Researcher: The target is large ribosomal subunit protein bL21, a component of the bacterial ribosome, and the binder is a nanobody.

Target sequence: MYAIIKTGGKQIKVEEGQTVYIEKLAAEAGETVTFEDVLFVGGDNVKVGNPTVEGATVTAKVEKQGRAKKITVFRYKPKKNVHKKQGHRQPYTKVTIEKINA

Starting nanobody: QVQLVESGGGLVQAGGSLRLSCAASGFTSSILIMHWYRQAPGKEREWVAAIATRNGGTHYADSVKGRFTISRDNAKNTVYLQMNSLKPEDTAVYYCNVYVDEGEGLVTQYWGQGTQVTVSA

Numbering runs sequentially along each chain rather than by an antibody scheme. Where is the site?

Modeller: It spans target strands carrying I4, K10 to K13, Q18 to Y21, L39 and F40, plus loop residues from V46 to N50. All structures here are computed, so every effect on binding is a prediction, not a measurement. Each variant is compared with the template, the best design so far.

Researcher: What does Y to F at position 99, in the binder's CDR3, do?

Modeller: It ranks about the same, so the template stays. Both rings rest on target I4 and F40, and phenylalanine adds L39, while binder H35 loses target F40 and binder L106 loses target K10. The hydroxyl appears dispensable.

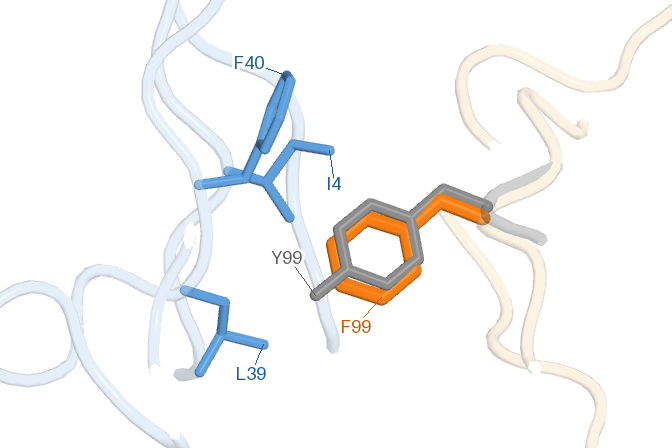
Y to F at position 99 beside target I4, L39 and F40, with the old side chain gray, the new one orange and target residues blue. Throughout, dashed lines are the polar contacts of just the one model drawn; only those that persist from model to model count as bonds in the text.

Researcher: And Y to P at position 99?

Modeller: Predicted affinity falls, and the binder has no reliable placement. Proline removes the ring that covered target I4 and F40 and constrains the backbone; either could be responsible.

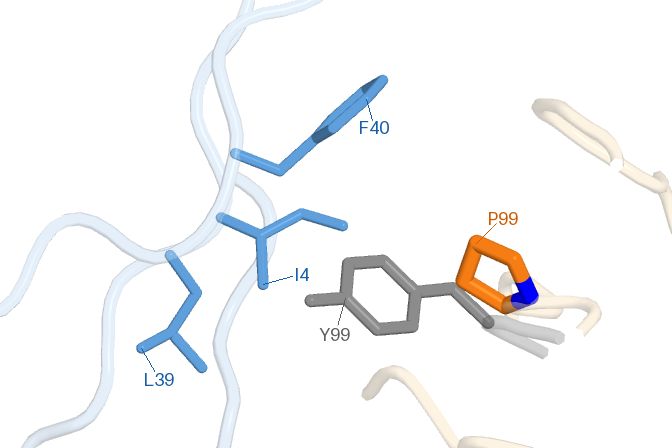
Y to P at position 99, with target I4, L39 and F40.

Researcher: How about L to F at position 106, also in CDR3?

Modeller: That comes out behind in the prediction. Leucine lies against target K10, whereas phenylalanine only grazes Q11. The binder shifts and its H35 leaves target F40, suggesting the ring fits poorly.

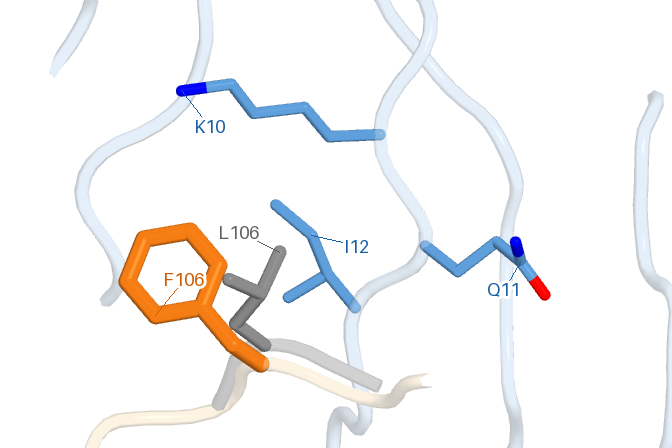
L to F at position 106, with target K10, Q11 and I12.

Researcher: What about its neighbour, V to F at position 107?

Modeller: It ranks far worse. Valine sits against target I4, Q11 and K13 and makes a backbone hydrogen bond with Q11. With phenylalanine the docking becomes uncertain, plausibly because the ring is too bulky.

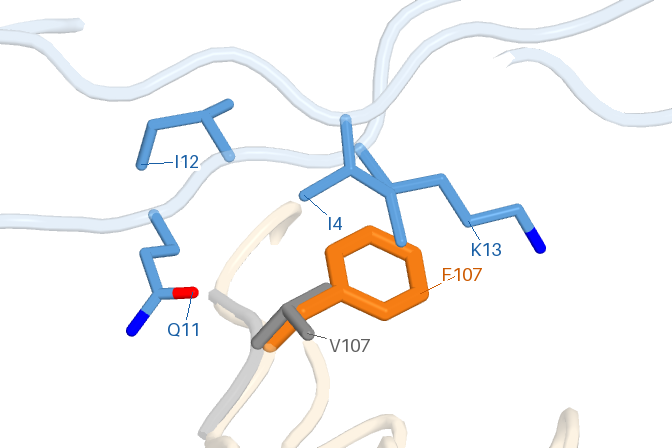
V to F at position 107, laid onto the earlier design's pose, with target I4, Q11, I12 and K13.

Researcher: Suppose we pair V to L at position 107 with Q to I at position 109.

Modeller: The modelled interaction gets much weaker, with no dependable pose. Leucine lacks valine's branching next to the backbone, which suits strand-like pairing, and isoleucine cannot reproduce the side-chain hydrogen bond from binder Q109 to target Q11. The two effects cannot be separated.

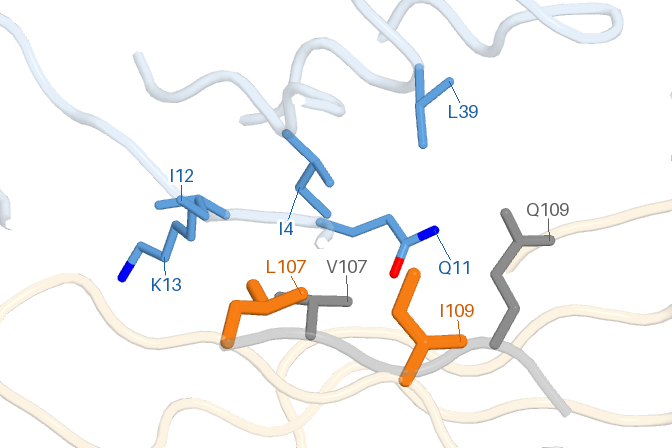
V to L at position 107 and Q to I at position 109, with target I4, Q11, I12, K13 and L39.

Researcher: What happens with I to R at position 33, in CDR1, plus Y to F at position 99?

Modeller: The pair is far inferior by the score, and its placement is unresolved. Since the swap at 99 is neutral alone, suspicion falls on arginine, which puts a charge where isoleucine meets the nonpolar ring of target F40.

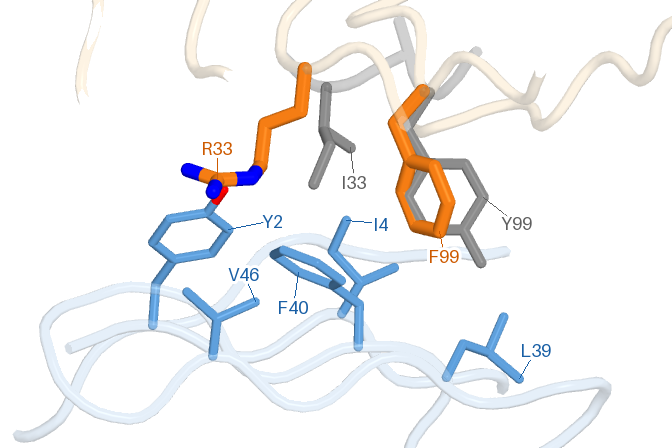
I to R at position 33 and Y to F at position 99, with target Y2, I4, L39, F40 and V46.

Researcher: And H to A at position 35?

Modeller: The prediction is essentially level, so the starting design remains the template. Histidine touches target F40 and V48, while alanine holds no lasting contact. Binder Y99 also loses F40, but framework W47 gains a backbone hydrogen bond to target N50. Histidine may contribute little, or that bond may compensate.

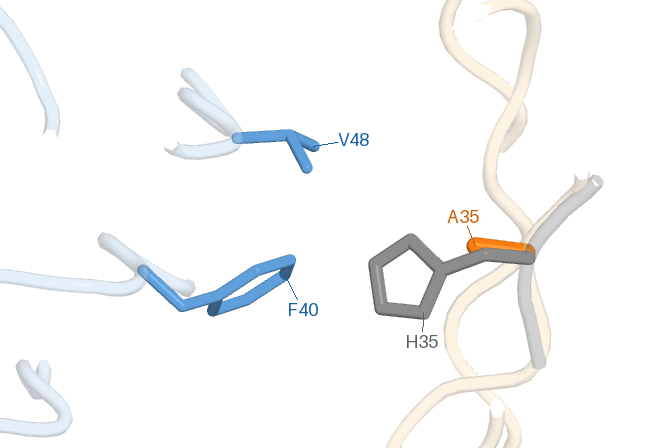
H to A at position 35, with target F40 and V48.

Researcher: What does G to Y at position 105, in CDR3, do?

Modeller: Predicted affinity rises, and this becomes the template. Glycine offers only a backbone hydrogen bond with target K13. Tyrosine keeps it, lies against target I12, V20 and Y21, and hydrogen bonds to the Y21 backbone. Covering that nonpolar surface probably outweighs binder H35 losing target F40.

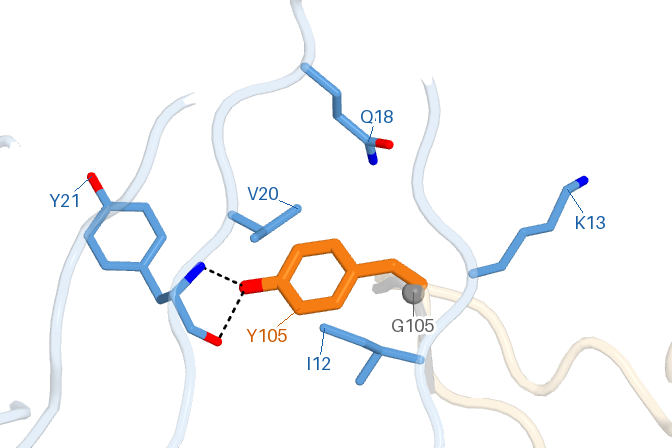
G to Y at position 105, with target I12, K13, Q18, V20 and Y21.

Researcher: How does L to Q at position 32, in CDR1, fare?

Modeller: It comes out far behind in the prediction. Leucine brushes target Y2, I4 and K13, and glutamine brushes only K13. Binder H35 regains target F40, but binder D101 loses its salt bridge to K13. Such light contacts hardly explain so large a drop; leucine may help organize the loops.

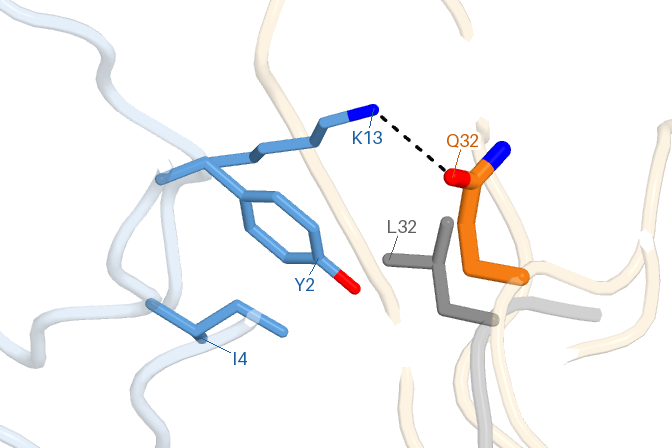
L to Q at position 32, with target Y2, I4 and K13.

Researcher: What about Y to K at position 105?

Modeller: The modelled interaction gets much weaker. Lysine keeps the backbone bond with target K13 and lies along Q18 and V20, but gives up I12 and Y21. A flexible, charged chain seems a poor substitute for the ring, despite a new hydrogen bond from binder Y37 to the backbone of target G49.

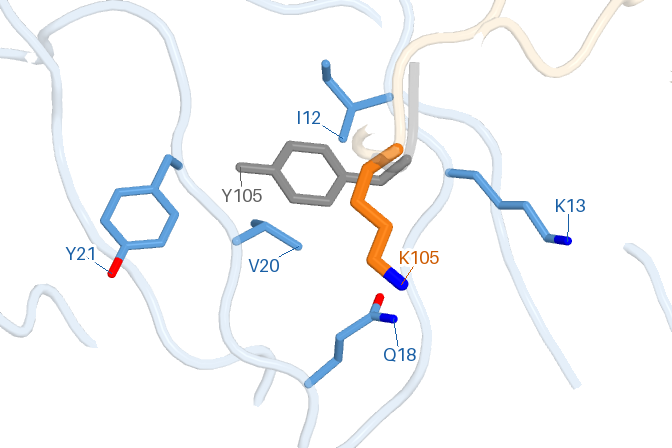
Y to K at position 105, with target I12, K13, Q18, V20 and Y21.

Researcher: And Y to R at position 105?

Modeller: That also ranks far worse. Arginine retains the backbone bond, touches target Q18 and forms a salt bridge with E15, but abandons I12, V20 and Y21. Its positive charge also sits near that of target K13. The salt bridge apparently cannot repay those costs.

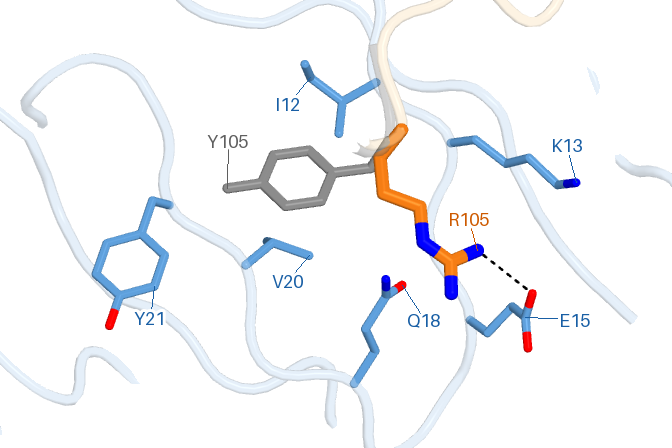
Y to R at position 105, with target I12, K13, E15, Q18, V20 and Y21.

Researcher: Take I to V at position 33 together with D to L at position 101, in CDR3.

Modeller: The variant is superior by the score, and both swaps enter the template. Valine still meets target F40, while leucine trades aspartate's salt bridge for packing against target K13, whose long stem is nonpolar. Binder L32, H35 and V107 also settle against target K13, F40 and I12, respectively. The fit looks closer overall, though neither swap can be credited alone.

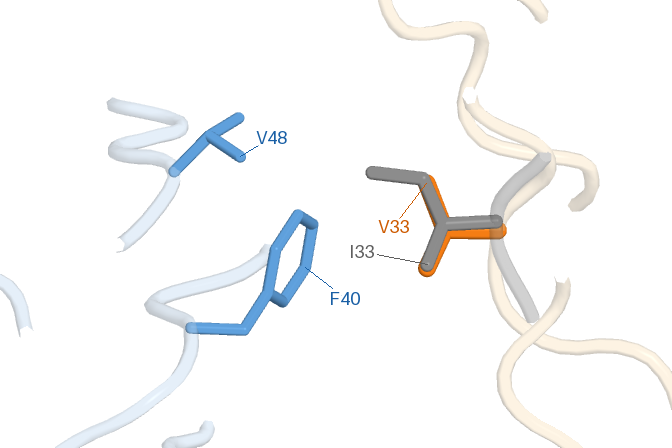
I to V at position 33, with target F40 and V48.

Researcher: What does H to W at position 59, in CDR2, change?

Modeller: The ranking hardly moves, so histidine stays. Both side chains rest on target V46, and the larger ring finds no additional partner.

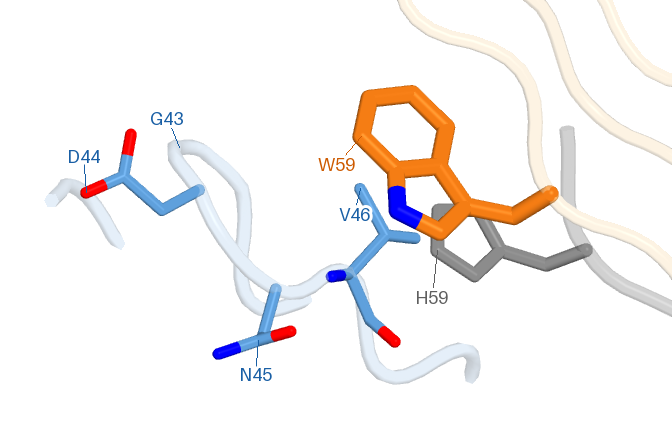
H to W at position 59, with target G43, D44, N45 and V46.

Researcher: How about Y to F at position 99 with L to N at position 106?

Modeller: Predicted affinity is about unchanged, and neither is kept. Phenylalanine again adds target L39 to I4 and F40. Asparagine gives up target K10 and merely skims Q11 and I12, while binder Q109 loses its hydrogen bond to Q11. Neither lost contact seems essential here.

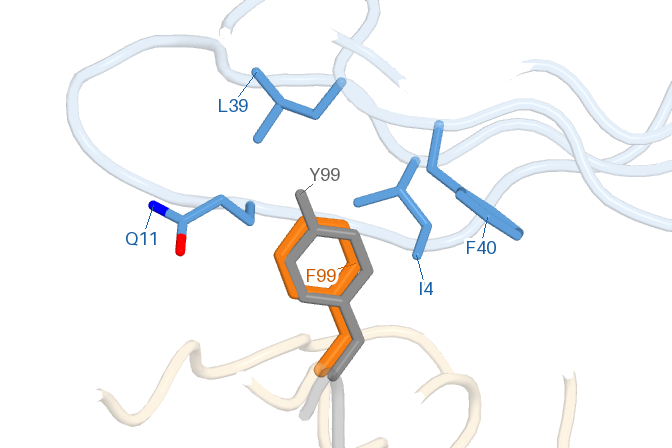
Y to F at position 99, with target I4, Q11, L39 and F40.

Researcher: And H to I at position 35?

Modeller: It comes out ahead in the prediction and becomes the template. Histidine here reaches only target F40, whereas isoleucine engages both F40 and V48. A branched hydrocarbon likely suits this greasy patch better than a polar ring or a short alanine. The gain comes despite binder Q109 losing its bond to target Q11.

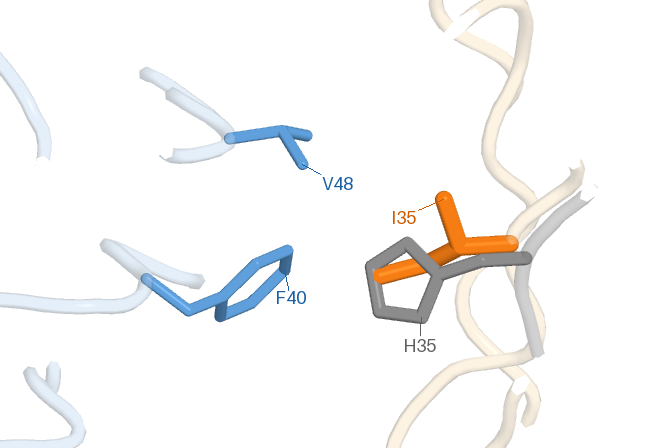
H to I at position 35, with target F40 and V48.

Researcher: What about V to I at position 107?

Modeller: The two rank about equally, so valine stays. Isoleucine preserves the packing on target I4, Q11, I12 and K13 and the backbone bond with Q11. It shares valine's branching, which may be why it is tolerated.

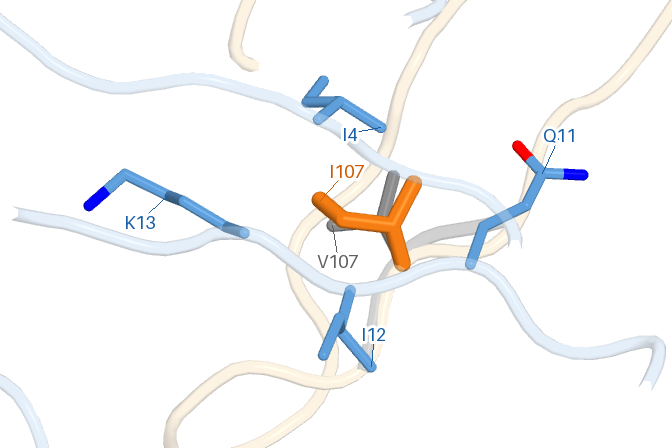
V to I at position 107, with target I4, Q11, I12 and K13.

Researcher: Suppose we combine A to G at position 50, in CDR2, with Y to S at position 105.

Modeller: Predicted affinity falls. Glycine loses alanine's faint touch on target V48. Serine hydrogen bonds to target Q18 and the K13 backbone, but forfeits tyrosine's contacts with I12, V20 and Y21. Binder I35 also leaves target F40, and binder V107 leaves I12. The missing ring is the likelier cause, though it is not isolated.

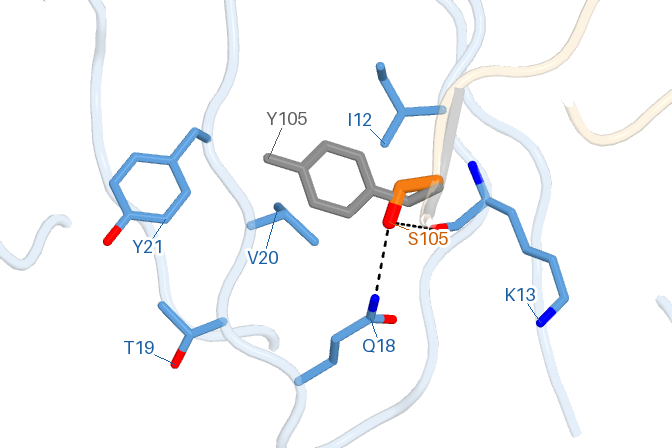
Y to S at position 105, with target I12, K13, Q18, T19, V20 and Y21.

Researcher: What does Y to F at position 99 do on this template?

Modeller: It again ties in the prediction, and tyrosine stays. Tyrosine now rests only on target I4; phenylalanine adds L39 without evident benefit.

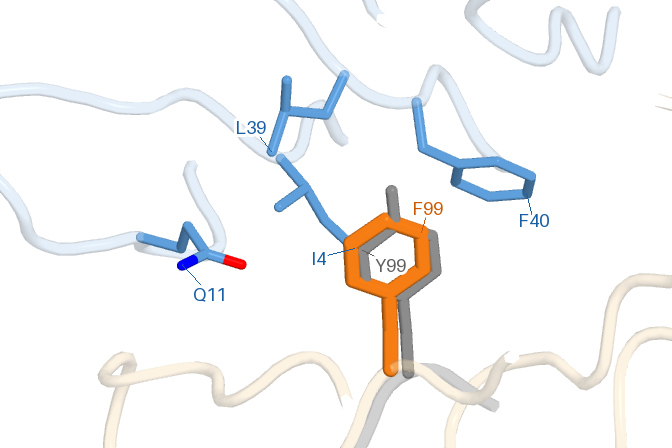
Y to F at position 99, with target I4, Q11, L39 and F40.

Researcher: And I to F at position 35 with Y to G at position 105?

Modeller: That ranks worse. Phenylalanine keeps isoleucine's contacts with target F40 and V48, but glycine retains only the backbone bond with K13, and binder V107 loses target I12. This fits the earlier advantage of tyrosine over glycine, while leaving phenylalanine's own effect unknown.

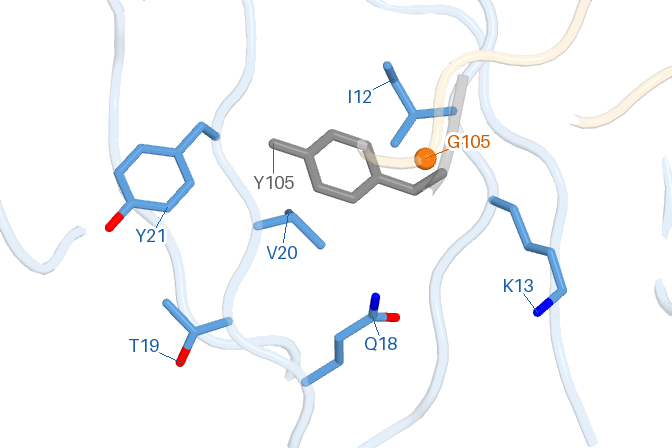
Y to G at position 105, with target I12, K13, Q18, T19, V20 and Y21.

Researcher: Which design is best overall?

Modeller: The template carrying I to V at position 33, H to I at position 35, D to L at position 101 and G to Y at position 105. It ranks far better than the start, with a confidently predicted interface.

Final nanobody: QVQLVESGGGLVQAGGSLRLSCAASGFTSSILVMIWYRQAPGKEREWVAAIATRNGGTHYADSVKGRFTISRDNAKNTVYLQMNSLKPEDTAVYYCNVYVLEGEYLVTQYWGQGTQVTVSA

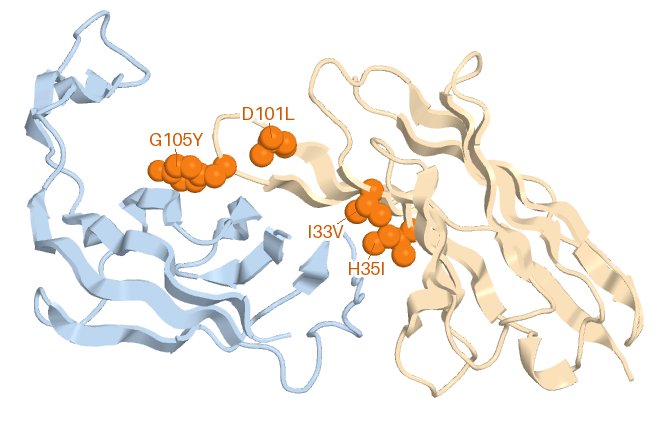
The whole final complex, with the target pale blue, the binder pale orange and side chains that differ from the start as orange spheres.

Researcher: So what does this target want from a binder?

Modeller: The predictions favor CDR3 backbone pairing with target Q11 and K13, surrounded by nonpolar packing. They favor valine or isoleucine at binder position 107, and tyrosine at 105 to cover target I12 and V20 and bond to the Y21 backbone. Target F40 and V48 suit isoleucine at binder 35, with valine or isoleucine at 33 against F40. Binder 99 takes tyrosine or phenylalanine against target I4. Leucines at binder 32 and 101 meet target K13, though the one at 101 is supported only alongside valine at 33.

The predictions disfavor positive charge at binder 105 and probably 33, tiny side chains at 105, glutamine at 32, proline at 99, and phenylalanine at 106 or 107.